# Exploring an antibody interface with a RidA family protein

The target, a RidA family protein from Rhodobacterales: MVNSIYSKNLPTHENPIPHAAKVNNLIMSSAISGKDKNTGLYSPEKESQIKIAFKYFRELLASCNCSPQDVIKIDMFFQDKNDRTLVNKFWEETYPNINLRPARHSHQSALPKGCIFQITFTALKKD

The starting antibody Fv: VH: QVQLQESGPGLVKPSETLSLTCAVSGYSITSNLDWGWIRQPPGKGLEWIGSIDDNGNTEYNPSLKSRVTISVDTSKNQFSLKLSSVTAADTAVYYCAGETLLGVGFSNWGQGTLVTVSS VL: QSVLTQPPSVSAAPGQKVTISCSGSSSNMGGNFVSWYQQLPGTAPKKLIYDNSNRASGIPDRFSGSKSGTSATLGITGLQTGDEADYYCGTSDSSDGPVFGGGTKLEIK

The predicted pose of the binder on its target:
């Protein structure tokens, strides 16, 4: 049976959806964006917005009792796909070992106003 | 190699302002990192004072917030701490430290400088 | 005292194993990751473990970390006299920013 996960550390979704869902050890997230939790606004600086999204990605994993090492797939959504290289410094900090990186796929997508980047992940929690 | 070095007066009188500077070498202070100050009273544990991010935004320990200012001088590749209205309770070793881009703790520490608050 | 609770000291003989515990709350450890720091006498702290279980660069595999909920553990095997130090856990609190444990003194006897 699906268990919904709501994190108080992340901005709430406008739609009635959880931050993640879990069945047994499988966790899948909803969209994670770089929206400031307190203001509800996106930074106009692309790298700051991406940094915030990665911080929320890590915090949601912690709320799921997971770590970045439990992630097997990350999907990244860009307003402008040319921005995908801006991600690499945060990616390499999260996954410094080249042999332990999850799968990563970049998509160009229409995102909410002011949003330039979103993450979703699939994780398999180790028992 | 990122290296951090604290400098400033080792003795400060009560009620005055403690002022320290951290010189950063081997990395640009305007890069996407957080920069922090942590102190350790003699024989005691670590206390985070505050941090400044790559956009100049500051965060301060709530217990110290009214007395703390952290700033950056990009032309000198330095960041600084001012702690006002000091008392003997502010005697400590003061560390500056860098953090990686996602704030996974403080990984580059200066060697620390003792500041004594005494008449 | 400290937001994160650690035992004040632990001791063991060379070659043995120790664990150092760290307890937090839902507002810090429950929603964030744990780091561990080693402070040798007279030196600055050094990061050992980040993201609950990842060793920092140059840290040998006899150092290990784990977290479950609001509880974290640092494990050290094959104890050496050079491991005698203070050990701190740290995390971020959702309201208060970075927080540290009170420290655990490891004595090698």
């Amino acid at each position: 049976m699906v268990n919904s996960i709501y994190s108080k550390n992340l901005p709430t979704h406008e739609n009635p959806i959880p931050h993640a869902a879990k069945v047994n050890n499988l966790i899948m997230s909803s969209a994670i964006s770089g929206k400031d939790k307190n203001t509800g606004l996106y930074s106009p600086e692309k790298e700051s917005q991406i940094k915030i999204a990665f911080k929320y990605f890590r915090e949601l994993l912690a709320s799921c009792n997971c770590s970045p090492q439990d992630v097997i797939k990350i999907d990244m959504f860009f307003q402008d796909k040319n921005d995908r290289t801006l991600v690499n410094k945060f990616w390499e900090e999260t996954y410094p070992n080249i042999n332990l990186r999850p799968a990563r796929h970049s998509h160009q997508s229409a995102l909410p106003k002011g949003c330039i980047f979103q993450i979703t992940f699939t994780a398999l929690k180790k028992d | 190699q990122v290296q951090l070095q604290e400098s400033g007066p080792g003795l400060v009188k009560p009620s005055e302002t403690l002022s320290l500077t951290c010189a950063v070498s081997g990395y640009s202070i305007t890069s996407n990192l957080d920069w922090g100050w942590i102190r350790q009273p003699p024989g005691k544990g670590l206390e985070w004072i505050g941090s400044i991010d790559d956009n100049g935004n500051t965060e301060y320990n709530p217990s110290l917030k009214s007395r703390v200012t952290i700033s950056v001088d990009t032309s000198k590749n330095q960041f600084s701490l001012k702690l006002s209205s000091v008392t003997a309770a502010d005697t400590a070793v003061y560390y500056c430290a860098g953090e990686t881009l996602l704030g996974v703790g403080f990984s580059n520490w200066g060697q620390g400088t003792l500041v004594t608050v005494s008449s | 005292q400290s937001v994160l609770t650690q035992p004040p000291s632990v001791s063991a003989a060379p070659g043995q194993k120790v664990t150092i515990s760290c307890s937090g709350s839902s507002s810090n450890m429950g929603g964030n990751f744990v780091s561990w720091y080693q402070q040798l006498p007279g030196t600055a702290p050094k990061k050992l473990i980040y993201d609950n279980s990842n060793r920092a660069s140059g840290i040998p595999d006899r150092f290990s970390g784990s977290k479950s909920g609001t509880s974290a553990t640092l494990g050290i095997t094959g104890l050496q006299t050079g491991d005698e130090a203070d050990y701190y856990c740290g995390t971020s609190d959702s309201s208060d920013g970075p927080v540290f444990g009170g420290g655990t003194k490891l004595e090698i006897k």

Binder residues carry H: (heavy chain) or L: (light chain), and target residues have no prefix. Numbering is sequential along each chain.

The site is mostly helical. H:Leu101 and H:Leu102 of CDR-H3 cover a patch around Phe54, Phe90 and Glu93. H:Asp34 forms salt bridges with Lys51 and Lys55, L:Asp51 pairs with Arg58, and L:Phe33 lies against Arg58, Ala62, Ser67 and Pro68.

All structures and binding outcomes here are computed, not measured. Each variant is compared with the parent sequence, the best design so far.

## The CDR loops around Lys51 and Arg58

Problem: What does H:G103A + L:F33Y do?

Solution: Predicted affinity increases greatly, and this becomes the parent sequence. L:Tyr33 keeps the ring's packing and adds a hydrogen bond to the Arg58 backbone, while H:Ala103 only grazes Lys55. Elsewhere, H:Asn32 gains hydrogen bonds to Glu47 and Lys51, and H:Asp54 a salt bridge to Lys51. The new hydroxyl plausibly helps, but alanine may also stiffen CDR-H3.

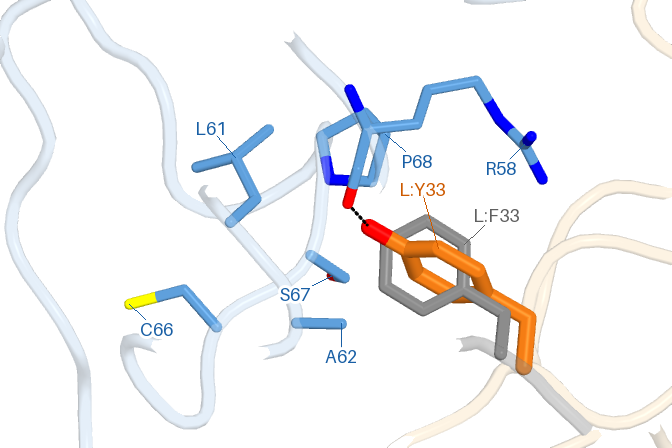
L:F33Y beside Arg58, Ala62 and Pro68, with the old side chain gray, the new one orange and target residues blue. The close-ups each come from a single predicted structure, whose polar contacts are dashed; the text counts only contacts that most of the models share.

Problem: What follows from H:D54A?

Solution: The variant is a better predicted binder and is carried forward. Alanine gives up the Lys51 salt bridge, and the binder shifts. H:Asn32 loses its hydrogen bonds, while L:Gly31 bonds to Asn9 and L:Asn32 to Glu59. The new placement may outweigh the lost charge pair.

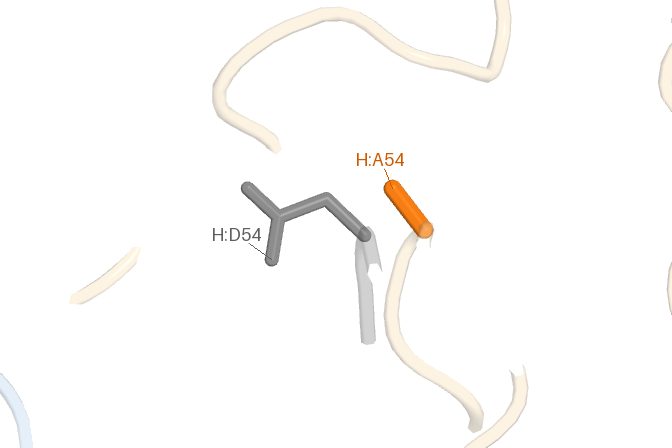
H:D54A, with the old binder overlaid on the new pose and no target residue close enough to draw.

Problem: How does H:S31N + H:G56I fare?

Solution: Predicted affinity decreases sharply. Neither position holds a lasting target contact before or after, yet the light chain's bonds to Asn9 and Glu59 disappear. Local contacts do not explain this, though replacing glycine may distort CDR-H2.

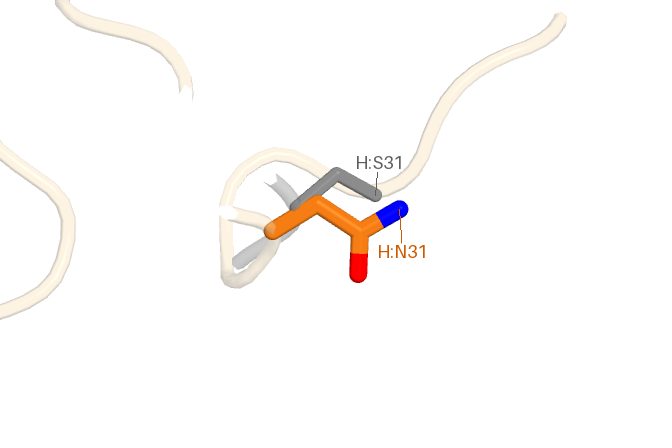
H:S31N in overlaid binders, with no target residue within drawing range.

Problem: What about H:L101T + H:A103R + L:Y33W?

Solution: This is a poorer predicted binder. L:Trp33 preserves tyrosine's contacts, but H:Thr101 rests on Glu93 instead of Lys89 and Phe90, and H:Arg103 merely brushes Arg58 and Glu93. Both heavy positions lose backbone hydrogen bonds to Glu93, and H:Thr100 loses its bond too, suggesting that the cost lies in CDR-H3.

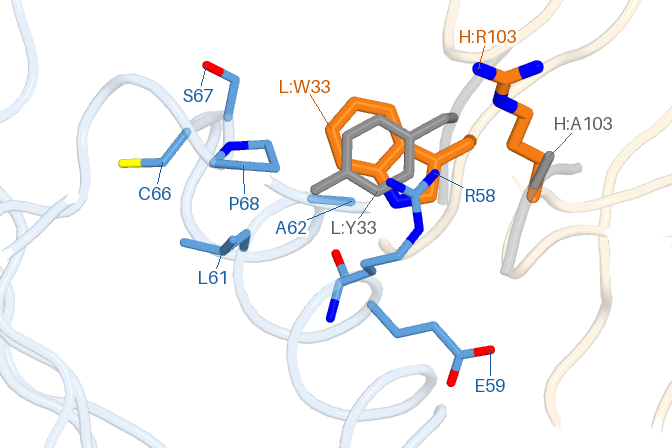
L:Y33W and H:A103R with Arg58, Glu59, Ala62 and Pro68.

Problem: Where does H:S31N + H:L102A lead?

Solution: It gives a far poorer predicted binder that cannot be placed reliably on the target. H:Ser31 has no stable contact to lose, whereas H:Leu102 covers Phe54, Arg58, Phe90 and Glu93. Shortening leucine may cost packing, but H:S31N also appears in the earlier large decrease.

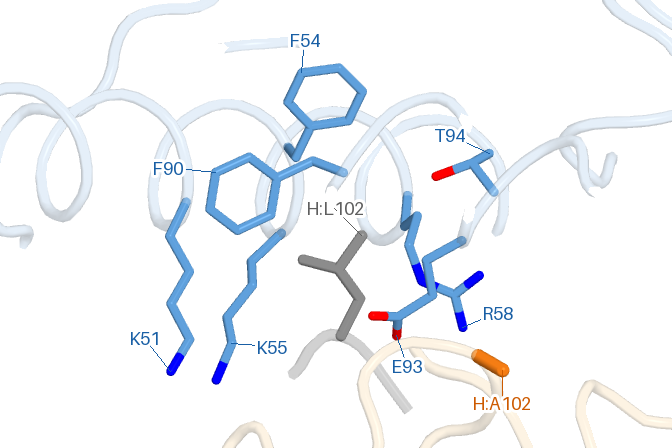
H:L102A laid onto the parent's pose, near Phe54, Arg58, Phe90 and Glu93.

## The Phe90 patch and flanking loops

Problem: How does H:N32I + H:N57I + L:M29G compare?

Solution: Predicted affinity increases, and all three changes are kept. Where H:Asn32 only skims Lys89, isoleucine packs against Phe90 and bonds to Lys51 through its backbone. The other new residues make no lasting contact. As the binder shifts, L:Tyr50 engages Glu93, while H:Leu102 leaves Arg58 and H:Ala103 loses its Glu93 bond. A nonpolar side chain plausibly suits Phe90, though its contribution is not isolated.

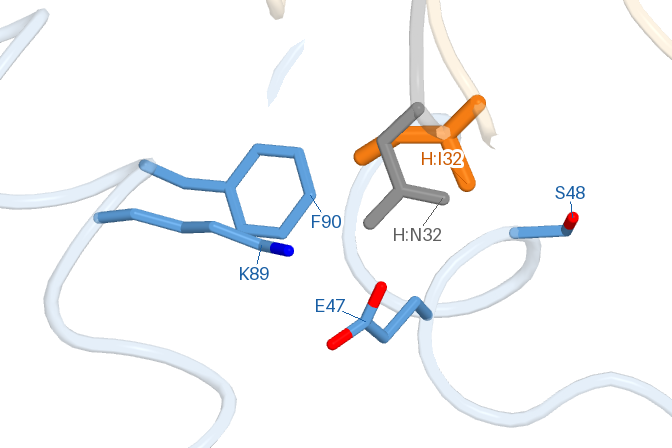
H:N32I in overlaid binders, beside Glu47, Ser48, Lys89 and Phe90.

Problem: What is the effect of H:I32D + L:Y33F?

Solution: Predicted affinity decreases. H:Asp32 trades Phe90 packing for a salt bridge with Lys89, and L:Phe33 still packs but cannot hydrogen-bond to the Arg58 backbone. The added charge pair apparently fails to repay these losses.

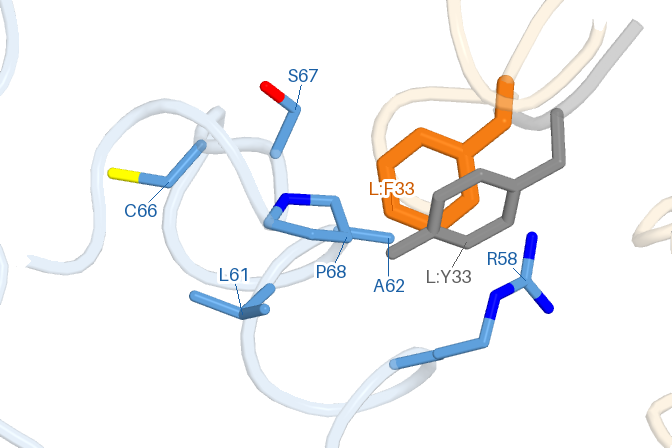
L:Y33F against Arg58, Ala62, Ser67 and Pro68.

Problem: What happens with L:D51S + L:N54F?

Solution: The variant is a much poorer predicted binder, with an uncertain placement. Serine lacks the charge that pairs L:Asp51 with Arg58. L:Asn54 lies on Pro96 and hydrogen-bonds to the Thr94 backbone, a bond phenylalanine's side chain cannot make. Either loss could matter.

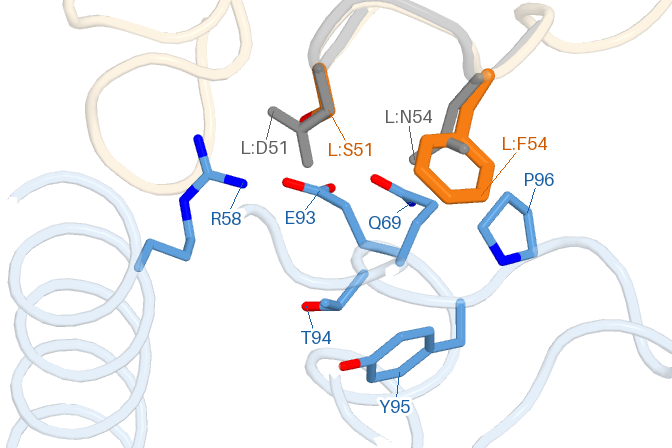
L:D51S and L:N54F laid onto the parent's pose, near Arg58, Thr94 and Pro96.

Problem: How does the design respond to H:D53L + H:G56I + L:N32W?

Solution: Predicted affinity decreases greatly. Previously out of contact, the heavy positions now reach the target, H:Leu53 faintly at Lys55 and H:Ile56 at Ser43. L:Trp32 retains little of asparagine's packing against Ala62. The binder moves, and H:Thr100, H:Leu101 and L:Tyr50 lose hydrogen bonds to Glu93, probably a greater cost than the new packing offsets.

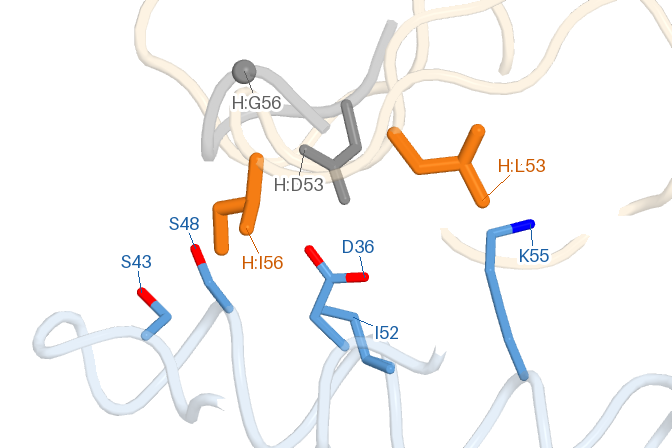
H:D53L and H:G56I in overlaid binders, with Asp36, Ser43, Ile52 and Lys55.

## Around Glu93 and along the rim

Problem: What does H:L102Y + H:V104D bring?

Solution: A far poorer predicted binder results, without a dependable pose. Tyrosine may crowd leucine's place by Phe54 and Phe90. Aspartate replaces a valine that packs against Arg58, and although opposite charges attract, nearby Glu93 could repel it.

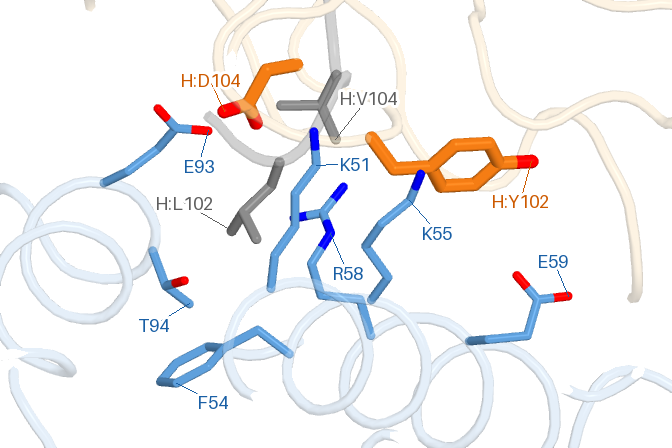
H:L102Y and H:V104D laid onto the parent's pose, near Phe54, Arg58 and Glu93.

Problem: What does H:L102A do alone?

Solution: Predicted affinity decreases. The backbone hydrogen bond to Glu93 survives, but packing against Phe54, Phe90 and Glu93 is lost. In this parent, leucine's longer nonpolar side chain appears useful.

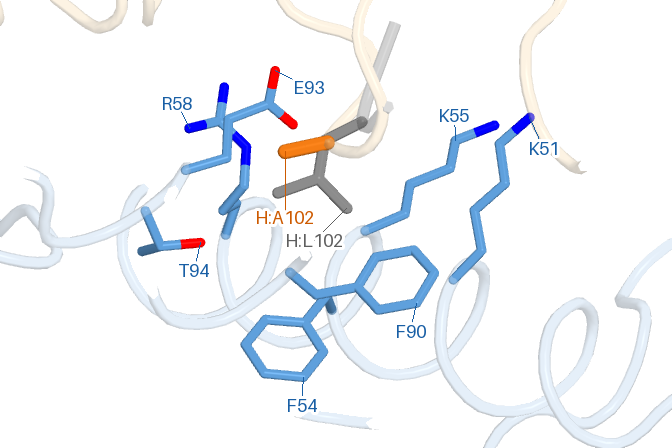
H:L102A among Phe54, Phe90 and Glu93.

Problem: And H:L102I + L:N54D?

Solution: This is a much poorer predicted binder, in a shifted pose. H:Ile102 leaves both phenylalanines and loses its backbone bond, resting on Glu93 and Thr94. L:Asp54 lets go of Thr94 and Pro96. Branching nearer the backbone may fit badly, and added negative charge may be unwelcome near Glu93.

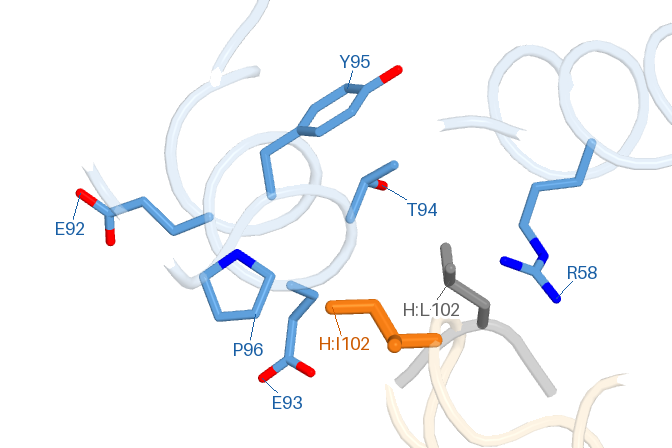
H:L102I in overlaid binders, with Arg58, Glu93 and Thr94.

Problem: How does L:Y50N + L:N54Y turn out?

Solution: Predicted affinity decreases steeply, and the binding geometry is unclear. In the parent, framework residue L:Tyr50 packs against Glu93 and bonds to its backbone, while L:Asn54 bonds to the Thr94 backbone. Swapping long and short side chains probably misplaces both polar groups.

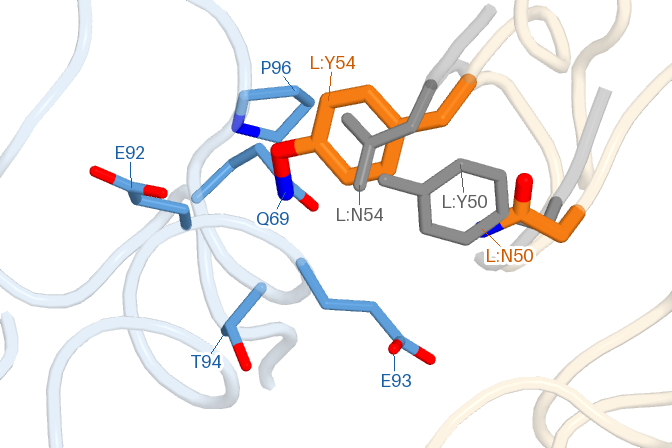
L:Y50N and L:N54Y near Glu93, Thr94 and Pro96.

Problem: What comes of H:D34A + H:L102R?

Solution: The variant is a far poorer predicted binder, and no trustworthy pose emerges. Alanine removes the salt bridge to Lys51, while arginine puts charge where leucine meets aromatic rings. Both make the binder more positive, which likely suits Lys51, Lys55 and Arg58 poorly.

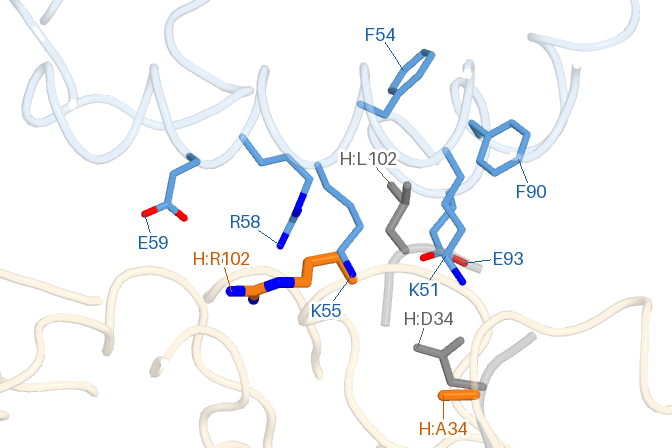
H:D34A and H:L102R laid onto the parent's pose, near Lys51, Phe54, Lys55 and Phe90.

Problem: How does H:T30I + L:G31N fare?

Solution: Predicted affinity is about unchanged, and the parent sequence stays. Neither position engages the target steadily before or after, consistent with tolerance of these changes.

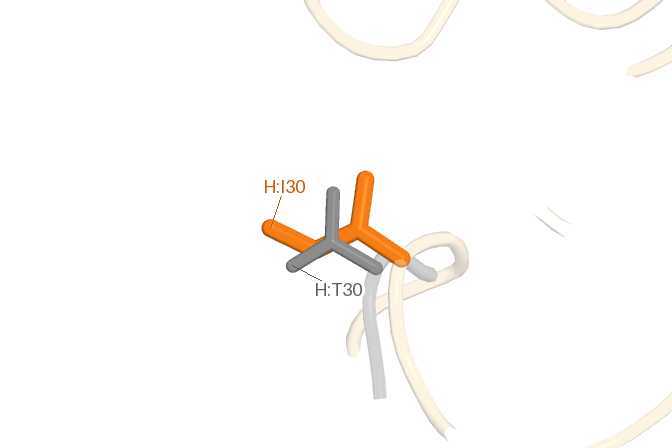
H:T30I, with no target residue near enough to show.

Problem: What follows from H:L33N + L:Y50N?

Solution: There is a large decrease in predicted affinity. H:Asn33, like leucine, only grazes Lys51, but L:Asn50 loses tyrosine's hold on Glu93. The binder shifts, bringing H:Glu99 close to the likewise negative Glu93. Both variants containing L:Y50N fare badly, implicating it without isolating it.

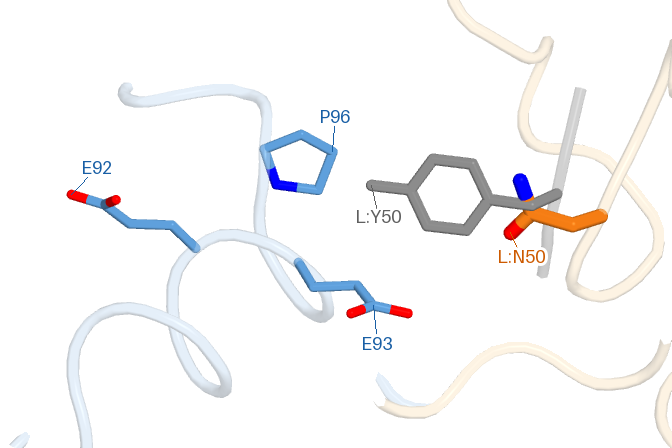
L:Y50N beside Glu92, Glu93 and Pro96.

Problem: What happens with H:L102A + L:N32W?

Solution: The variant is a better predicted binder, and both changes are kept. H:Ala102 retains Phe54 packing and its backbone bond to Glu93, but leaves Phe90. H:Ala103 now packs against and bonds to Glu93 as H:Thr100 loses its bond. L:Trp32 gives up Ala62, which L:Tyr33 takes over. Since H:L102A alone lowers predicted affinity in the same parent, L:N32W makes the difference here. Tryptophan has no stable target contact, so its effect is presumably indirect, and its earlier combination shows no such benefit.

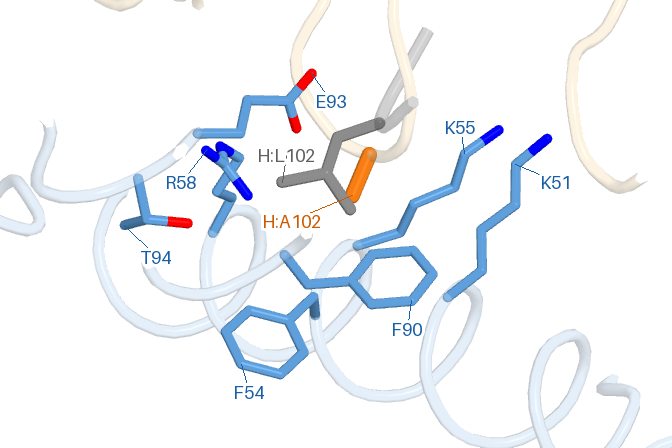
H:L102A beside Phe54, Arg58, Phe90 and Glu93.

## The whole interface

This last variant is the best overall and a far better predicted binder than the start. It carries H:N32I + H:D54A + H:N57I + H:L102A + H:G103A + L:M29G + L:N32W + L:F33Y.

Its sequence: VH: QVQLQESGPGLVKPSETLSLTCAVSGYSITSILDWGWIRQPPGKGLEWIGSIDANGITEYNPSLKSRVTISVDTSKNQFSLKLSSVTAADTAVYYCAGETLAAVGFSNWGQGTLVTVSS VL: QSVLTQPPSVSAAPGQKVTISCSGSSSNGGGWYVSWYQQLPGTAPKKLIYDNSNRASGIPDRFSGSKSGTSATLGITGLQTGDEADYYCGTSDSSDGPVFGGGTKLEIK

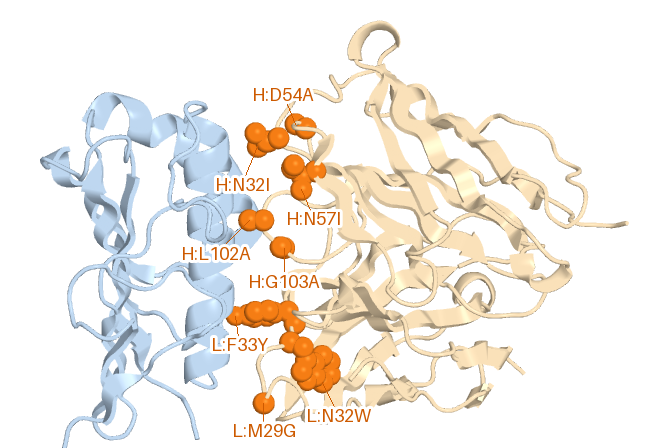
The final complex, with the target pale blue, the binder pale orange and side chains that differ from the start as orange spheres.

The predictions favor a CDR-H3 whose backbone, from H:Leu101 to H:Ala103, hydrogen-bonds to Glu93, with nonpolar H:Ile32 and H:Leu101 covering Lys89 and Phe90. Facing Phe54, they favor H:Leu102, or H:Ala102 when accompanied by L:Trp32.

Around this core, the favored designs use acidic H:Asp34 for Lys51 and Lys55, and L:Asp51 for Arg58. L:Tyr33, L:Tyr50 and L:Asn54 each combine packing with a hydrogen bond to the target's backbone.

Judging mostly from combined changes, the predictions disfavor removing those acids or hydrogen-bonding groups, replacing H:Leu102 with tyrosine, arginine or isoleucine, and introducing H:S31N or H:G56I.